User: The target is the putative deoxyribonuclease RhsA from Enterobacterales.

Target sequence: MISRLFSNAPVILPCFCGQYEDEESGLFYNRHRYYDRETGQYLSPDPLGLNGGLNPYSYVHNPANWVDPLGLTGCPTNSIKYGELDHLGRPTGVHATLDKGHINMGTHANPDIQPPGFITGKGSNRARGHLLGRQLGGSGDDVRNLVTLQQRPANTPVMSGVEGRIRKALEQGEVVEMSSIPIYKGPSRKPAGITMKAEGSGGFFEYVTVLNPPGI

Starting minibinder: MVLKEPLDLEIRPDMSPEEEERAMAEFEARIRDIVLEIVDLARNNPGYKYPTPLEVSLKVSGGIRYSIDSEQ

This is the structural model for those sequences.
């Protein structure tokens, strides 16, 4: 059992959602690294067998999160952090720690919200794109979670494909840490792309930038 | 501009947390530059489509192997 010295692994954090809102979520992001799977893996022991919960620093800041019915709702919604809008009113990104309890807990995009650069009208090929998808728990009612995307191909199938793979990892029992960060060109109202990163407790990995070209 | 292969992110086991953060930031800056160039190509060429997302492959330099409770 060699890899225990390497145990800054994501498996320490499953289901400790309140801790992700604390300073440890920043440390967690800085410590997640993957090694070449052909030549090495770090230890992923029974992730909760040693019970990271025995560590008071890991999950005692909010006892209500601990008494949340195990397995009924999964991590609380405060495990999702929407970045504030920038000076042009544009979304700046979402960071989240997800488990299977987040699946389908989001909301459809509110049609009364027009993300920056949104154009109404049939055939416009525009979508109110979630930075964190509805099927992953992302809000369609929070302006910080909505950007203007091409409906095809950026929103569907490219971005929805990435979201589907993340959901599959959640369904398999992984806890997934992810971010979805828009890239803007100067003062543009629409993102040029969305960088999605995801790292799962069972070795799931995504690092993909979805392209959102200026449209057809 | 044509990308022929996935972008590689290299993390070495001997990197400090600060070195890793810097490498990630530099890599992300490279990604942003590529995306912005693609936008300019799409704007200047009305029929241009670049449907392929930019995918990152994680590479471990140095060949260090870390084992779990069982051999890999």
């Amino acid at each position: 059992m060699i890899s225990r010295l390497f145990s800054n692994a994501p498996v320490i954090l499953p289901c400790f959602c309140g801790q992700y809102e604390d300073e440890e979520s920043g440390l967690f992001y800085n410590r997640h690294r993957y090694y070449d799977r052909e030549t090495g893996q770090y230890l992923s022991p029974d992730p909760l067998g040693l019970n990271g919960g025995l560590n008071p620093y890991s999950y005692v800041h909010n006892p209500a999160n601990w008494v949340d019915p195990l397995g009924l709702t999964g991590c609380p919604t405060n495990s999702i952090k929407y970045g504030e809008l920038d000076h042009l009113g544009r979304p700046t990104g979402v960071h989240a720690t997800l488990d299977k309890g987040h699946i389908n807990m989001g909301t459809h995009a509110n049609p009364d919200i027009q993300p920056p650069g949104f154009i109404t009208g049939k055939g416009s090929n525009r979508a109110r794109g979630h930075l964190l998808g509805r099927q992953l728990g992302g809000s369609g009612d929070d302006v910080r979670n909505l950007v203007t995307l091409q409906q095809r191909p950026a929103n569907t199938p490219v971005m929805s494909g990435v979201e589907g793979r993340i959901r599959k990892a959640l369904e398999q029992g992984e806890v997934v840490e992810m971010s979805s960060i828009p890239i803007y060109k100067g003062p543009s109202r629409k993102p040029a792309g969305i960088t999605m990163k995801a790292e799962g407790s069972g070795g799931f990995f995504e690092y993909v930038t979805v392209l959102n070209p200026p449209g057809i | 501009m044509v990308l022929k292969e996935p972008l590689d992110l290299e993390i070495r086991p001997d990197m400090s947390p600060e070195e890793e953060e810097r490498a990630m930031a530099e890599f992300e800056a490279r990604i942003r530059d590529i995306v912005l160039e693609i936008v300019d190509l799409a704007r200047n060429n009305p029929g241009y489509k670049y449907p392929t997302p930019l995918e990152v492959s994680l590479k471990v330099s140095g060949g260090i192997r870390y084992s779990i409770d069982s051999e890999q």

Expert: Every structure and binding outcome here is a computed prediction, with nothing measured.

User: What happens to the binder with isoleucine in place of Glu20, leucine in place of Val35 and valine in place of Thr52?

Expert: The predicted effect is strongly negative, with no reliable bound arrangement, so the starting design remains our template. Its helical Val35 nestles among the target's Ile183, Ala192 and Leu211, where a longer leucine may not fit. Glu20 has no lasting target contact and Thr52 only grazes Leu211, but neither replacement can be ruled out.

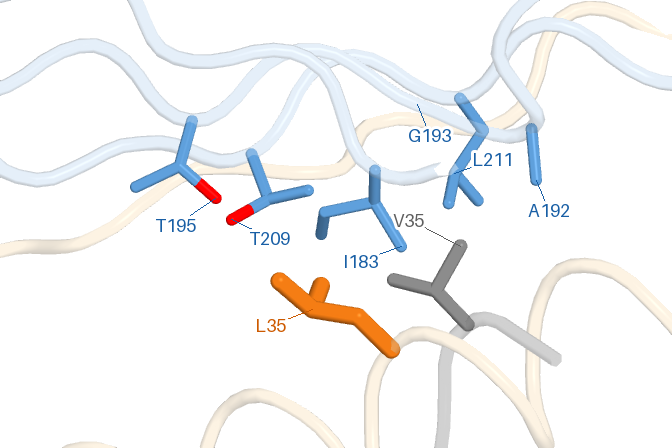
Leucine in place of Val35, overlaid on the template near Ile183, Ala192 and Leu211, with the old side chain gray, the new one orange and target residues blue. Here and below, any dashes link polar atoms that lie close in one sampled model; some don't hold up in repeat predictions, and the text doesn't count them.

User: What about serine in place of Pro51 and aspartate in place of Thr52?

Expert: This mutant scores far below the template and cannot be placed with confidence. Loop residue Pro51 has no consistent target contact, though its rigidity may shape the adjoining strand. Aspartate could bring an unwelcome charge near the target's hydrophobic Leu211.

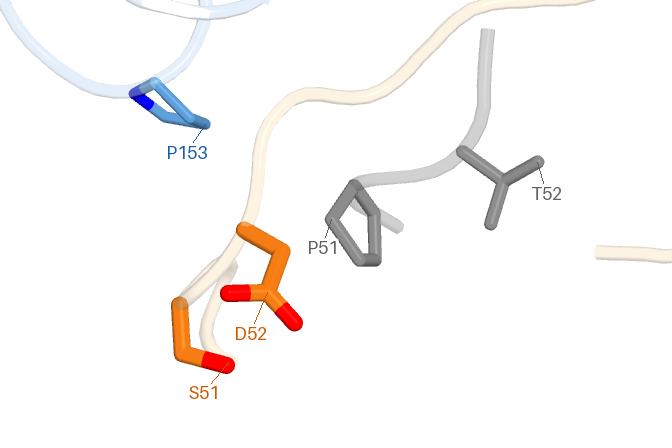
Serine in place of Pro51 and aspartate in place of Thr52, overlaid on the template near target Pro153.

User: And tyrosine in place of Arg32, glutamate in place of Val35 and isoleucine in place of Val56?

Expert: The predicted effect is sharply negative, and the binding geometry becomes uncertain. In the template, Arg32 lies against the target's Ile183, while Val56 contacts target Tyr207 and hydrogen-bonds to its backbone. Burying a charge in Val35's hydrophobic niche is a plausible cause, though it isn't tested alone.

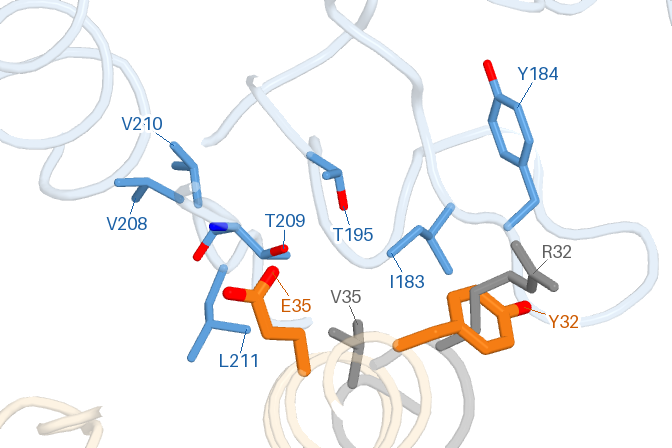
Glutamate in place of Val35 and tyrosine in place of Arg32, overlaid on the template near target Ile183 and Leu211.

User: How about isoleucine in place of Leu9, methionine in place of Asp40 and lysine in place of Tyr50?

Expert: It scores far below the template, without a dependable complex. Methionine cannot keep Asp40's salt bridge to the target's Lys185, and lysine puts a charge where Tyr50 covers target Leu211. Leu9's contact with target Tyr207 may suffer too.

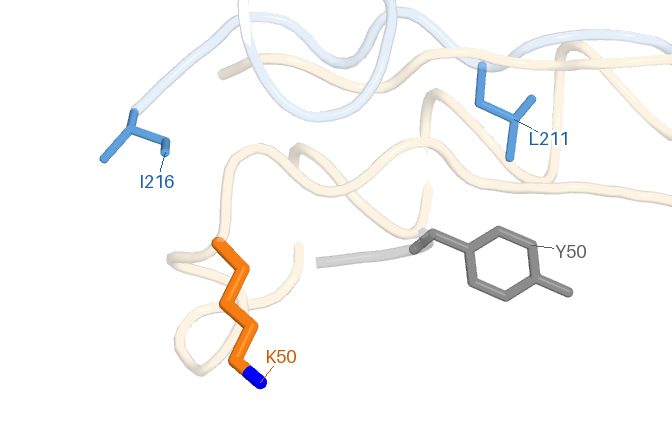
Lysine in place of Tyr50, overlaid on the template near target Leu211 and Ile216.

User: What comes of proline in place of Glu28, phenylalanine in place of Ala42 and leucine in place of Glu55?

Expert: A large negative effect is predicted, and no trustworthy placement emerges. Proline removes Glu28's salt bridge to the target's Lys197 and probably distorts the helix. Phenylalanine might crowd target Pro213, which Ala42 just brushes. Leucine's effect, where Glu55 meets target Val208, cannot be separated out.

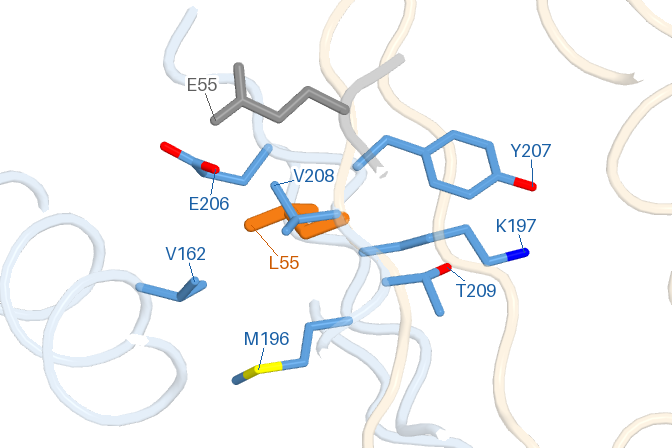
Leucine in place of Glu55, overlaid on the template near target Glu206 and Val208.

User: What about arginine in place of Ala25 and serine in place of Pro53?

Expert: The mutant scores far above the template and takes over that role. Position 25 stays clear of the target. Pro53 rested against target Val158 and Val208, whereas serine only skims them. The binder resettles: Thr52 gains a backbone hydrogen bond to target Leu211, Tyr50 reaches Pro214, and Val39 trades Ala192 for Lys185. Removing proline's rigid ring may let the strands pair further, although Arg25 could also contribute.

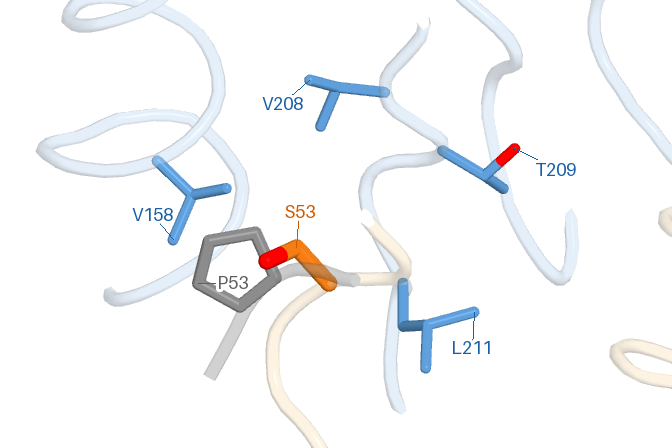
Serine in place of Pro53, beside target Val158, Val208, Thr209 and Leu211.

User: And valine in place of Arg32 with aspartate in place of Leu54?

Expert: The predicted effect is heavily negative, leaving no credible bound structure. Leu54 hydrogen-bonds to the backbone of the target's Thr209, and aspartate is both a poor strand former and a poor match for the nearby hydrophobic surface. Valine may also cover target Ile183 less well than arginine's long chain.

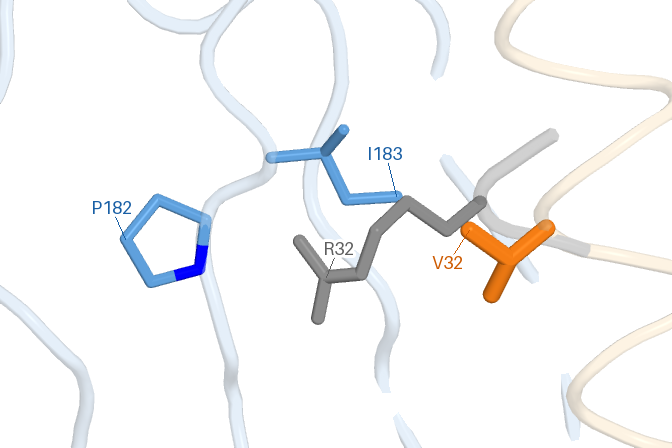
Valine in place of Arg32, overlaid on the template near target Pro182 and Ile183.

User: How do glutamine in place of Glu28, valine in place of Glu55 and lysine in place of Gly63 fare?

Expert: The predicted effect is positive, making this the template. Valine keeps the contact with target Val208 and is well suited to a strand, which may help. Gln28 only grazes target Lys197 and Tyr207, as Glu28 did in the outgoing template, and position 63 stays off the interface. As the binder moves, Ile31 and Tyr66 gain target Tyr207 and Phe205 respectively, while Leu9 loses Tyr207 and Leu54 loses Leu211.

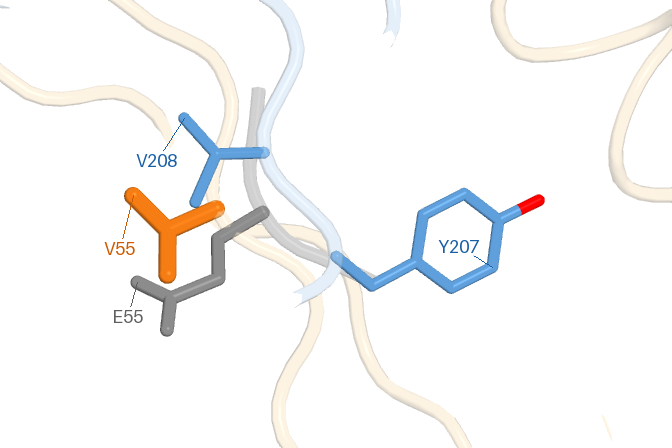
Valine in place of Glu55, beside target Tyr207 and Val208.

User: What about aspartate in place of Thr52 and tyrosine in place of Ser67?

Expert: That scores far below the template. The contacts don't explain it: despite some repositioning, Asp52 keeps threonine's contacts with target Pro153 and Val158 and its backbone bond to Leu211, while position 67 has no stable partner. Charge against nonpolar residues may be costly, which would fit the earlier Asp52 mutant.

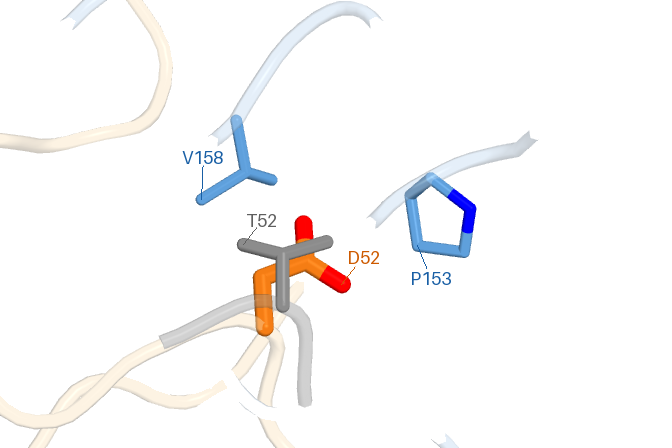
Aspartate in place of Thr52, beside target Pro153 and Val158.

User: And glutamate in place of Gln28 with alanine in place of Asp69?

Expert: This scores above the template, and both replacements carry forward. With the binder repositioned, Glu28 forms a salt bridge to the target's Lys197, which neutral glutamine only brushed. That is the likelier explanation, since strand position 69 makes no lasting target contact either way.

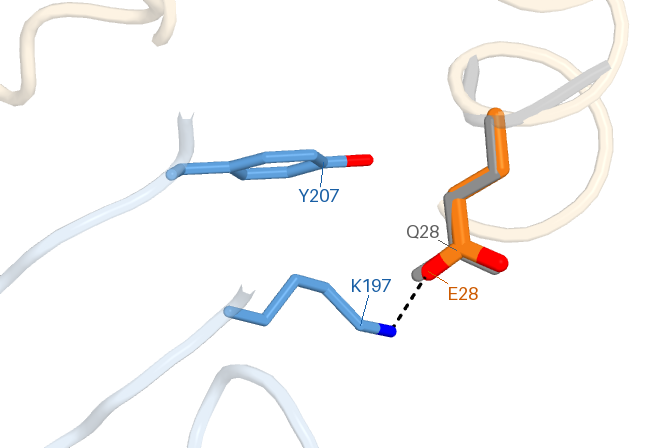
Glutamate in place of Gln28 near target Lys197 and Tyr207, with the previous binder overlaid on the new arrangement.

User: What happens with arginine in place of Val55 and leucine in place of Tyr66?

Expert: The predicted effect is about neutral, so the template stays. Arg55 still lies against target Val208 and adds a salt bridge to Glu206, but also approaches the like-charged Arg165. Leu66 largely gives up tyrosine's contact with target Phe205, and Tyr50 slips off Leu211 and Pro214. Gains and losses may cancel.

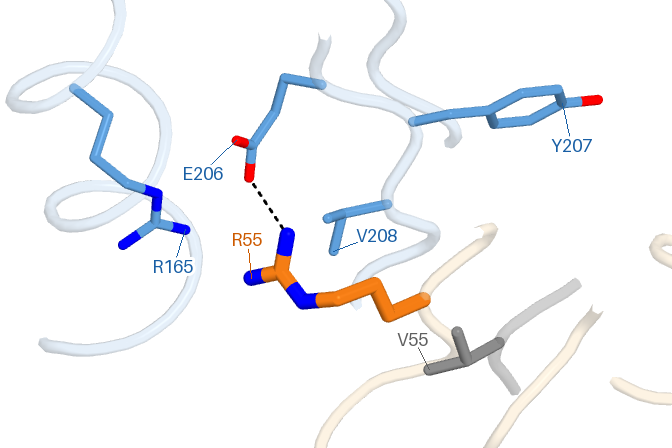
Arginine in place of Val55, among target Arg165, Glu206, Tyr207 and Val208.

User: How about glycine in place of Val60 and alanine in place of Ile64?

Expert: It scores level with the template, which is kept. Position 60 has no regular target partner. Ala64 loses isoleucine's contact with target Arg4 and just skims Ile2, while Tyr66 leaves Phe205. New contacts from Met24 to target Leu5 and from Leu54 to Thr209 may compensate.

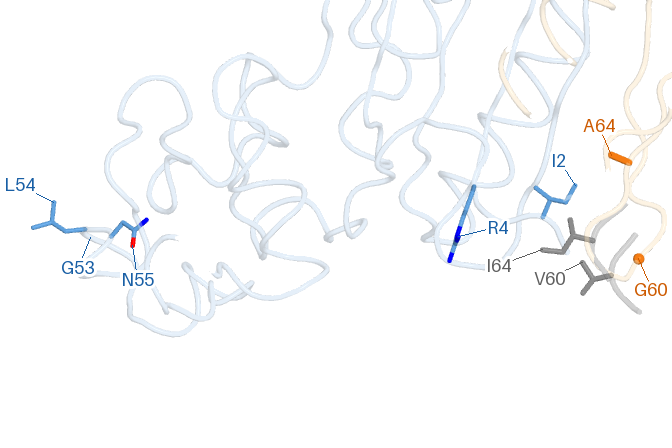
Glycine in place of Val60 and alanine in place of Ile64, with target Ile2, Arg4 and Leu54.

User: And phenylalanine in place of Arg32 with leucine in place of Tyr66?

Expert: There is essentially no predicted change, and neither is adopted. Phenylalanine covers target Ile183 as arginine did, suggesting that position 32 supplies nonpolar surface more than charge. Leu66 again scarcely reaches target Phe205, a contact that appears dispensable.

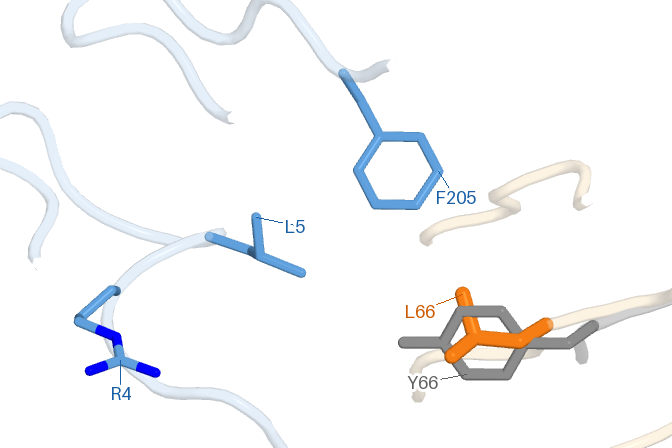
Leucine in place of Tyr66, with target Arg4, Leu5 and Phe205.

User: What about leucine in place of Thr52 and phenylalanine in place of Val55?

Expert: The predicted effect is negative. Leu52 retains the contacts with target Pro153, Val158 and Leu211, but Phe55 only glances off Val208, where valine sat snugly. The rigid ring may fit poorly, or the strand may miss its two beta-branched residues.

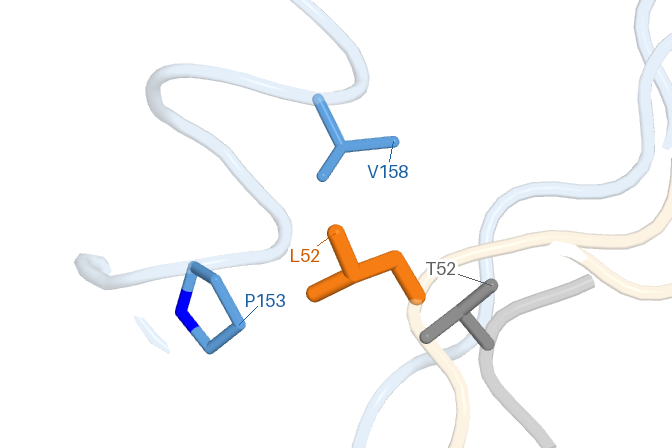
Leucine in place of Thr52, beside target Pro153 and Val158.

User: How does glycine in place of Lys63 with tyrosine in place of Ser67 do?

Expert: It scores above the template and succeeds it. Tyr67 reaches the target's Phe205, which serine did not, taking over from Tyr66. That aromatic contact may help, as may a flexible glycine in the loop, away from the target. The result also points to Asp52 as the liability when it accompanied Tyr67.

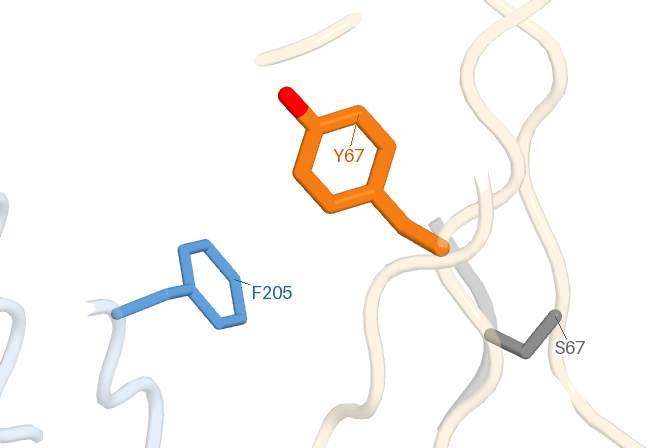
Tyrosine in place of Ser67, beside target Phe205.

User: And leucine in place of Tyr50 with asparagine in place of Leu58?

Expert: A negative effect is predicted. Tyr50 spans the target's Leu211, Pro213 and Pro214, and leucine holds none of them, probably lacking the ring's reach. Asn58 still meets target Phe205, but offers a polar group to a nonpolar ring, and Tyr67 loses its contact there.

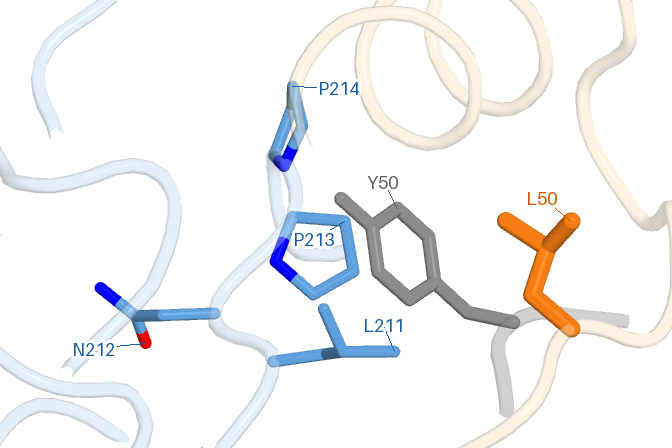
Leucine in place of Tyr50, near target Leu211, Pro213 and Pro214.

User: What about valine in place of Glu28 and phenylalanine in place of Leu58?

Expert: This mutant scores below the template. Valine forfeits the salt bridge to target Lys197, while Phe58 keeps leucine's contact with Phe205. The lost charge pair is the likelier cause, consistent with the gain when glutamate returned to position 28.

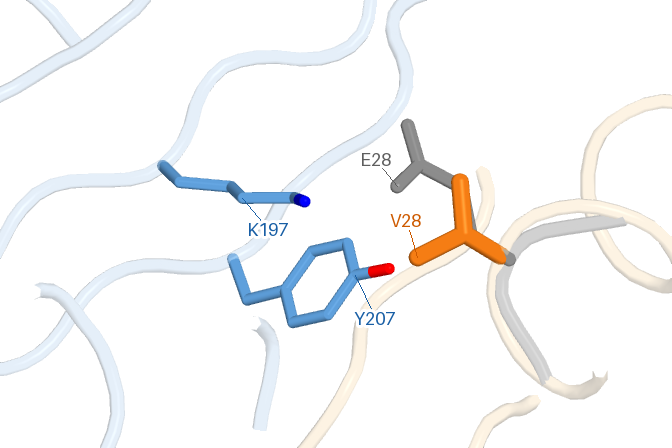
Valine in place of Glu28 near target Lys197 and Tyr207, with the template overlaid on the new arrangement.

User: And methionine in place of Leu36 with glutamine in place of Tyr50?

Expert: The predicted effect is roughly neutral, so the template stands. Met36 keeps target Ile183 and Lys185 and adds Tyr184. Gln50 holds only target Pro213, but the binder's Ala42 and Arg43 pick up Pro214, perhaps making up for the missing ring.

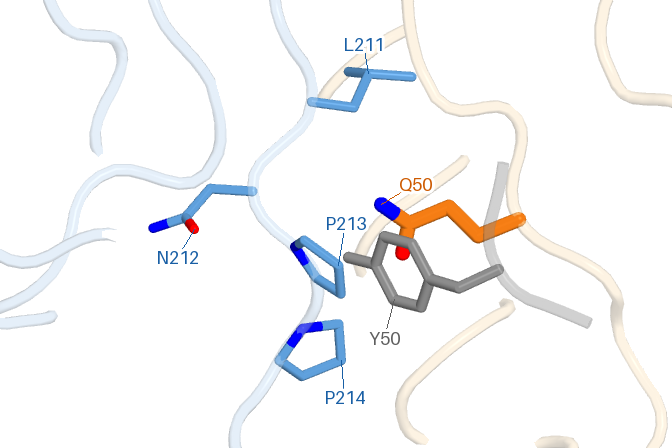
Glutamine in place of Tyr50, near target Leu211, Pro213 and Pro214.

User: Which design is best overall?

Expert: The current template, which scores far above the start and has a confidently predicted interface. It carries Arg25, Ser53, Val55, Tyr67 and Ala69.

Final sequence: MVLKEPLDLEIRPDMSPEEEERAMREFEARIRDIVLEIVDLARNNPGYKYPTSLVVSLKVSGGIRYYIASEQ

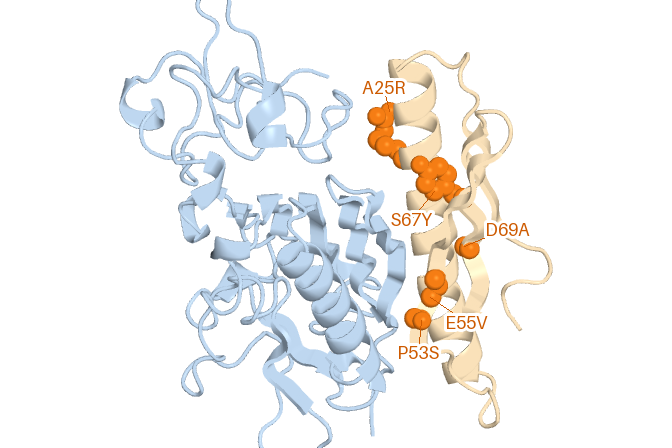
The final complex, with the target pale blue, the binder pale orange and side chains that differ from the start as orange spheres.

User: What does this target want from a binder?

Expert: The predictions favor a strand paired with the target's own, with binder positions 52, 54 and 56 hydrogen-bonding to the backbones of Leu211, Thr209 and Tyr207. Along it, they favor threonine at 52, serine over proline at 53, and leucine at 54. Valine at 55 suits target Val208, though arginine is tolerated.

Beside that strand, the preferred helix lays hydrophobic Phe27 and Ile31 against target Tyr207 and compact Val35 among Ile183, Ala192 and Leu211. Long or aromatic side chains at 32 and 36 cover target Ile183, while acidic Glu28 and Asp40 pair with Lys197 and Lys185. At the edges, Tyr50 covers the target's Leu211, Pro213 and Pro214, and Leu58 and Tyr67 meet Phe205.

The predictions argue against aspartate at 52 or 54, a larger or charged residue at 35, proline within the helix, and giving up the salt bridges. Since every mutant combines replacements, these preferences for individual positions remain inferences.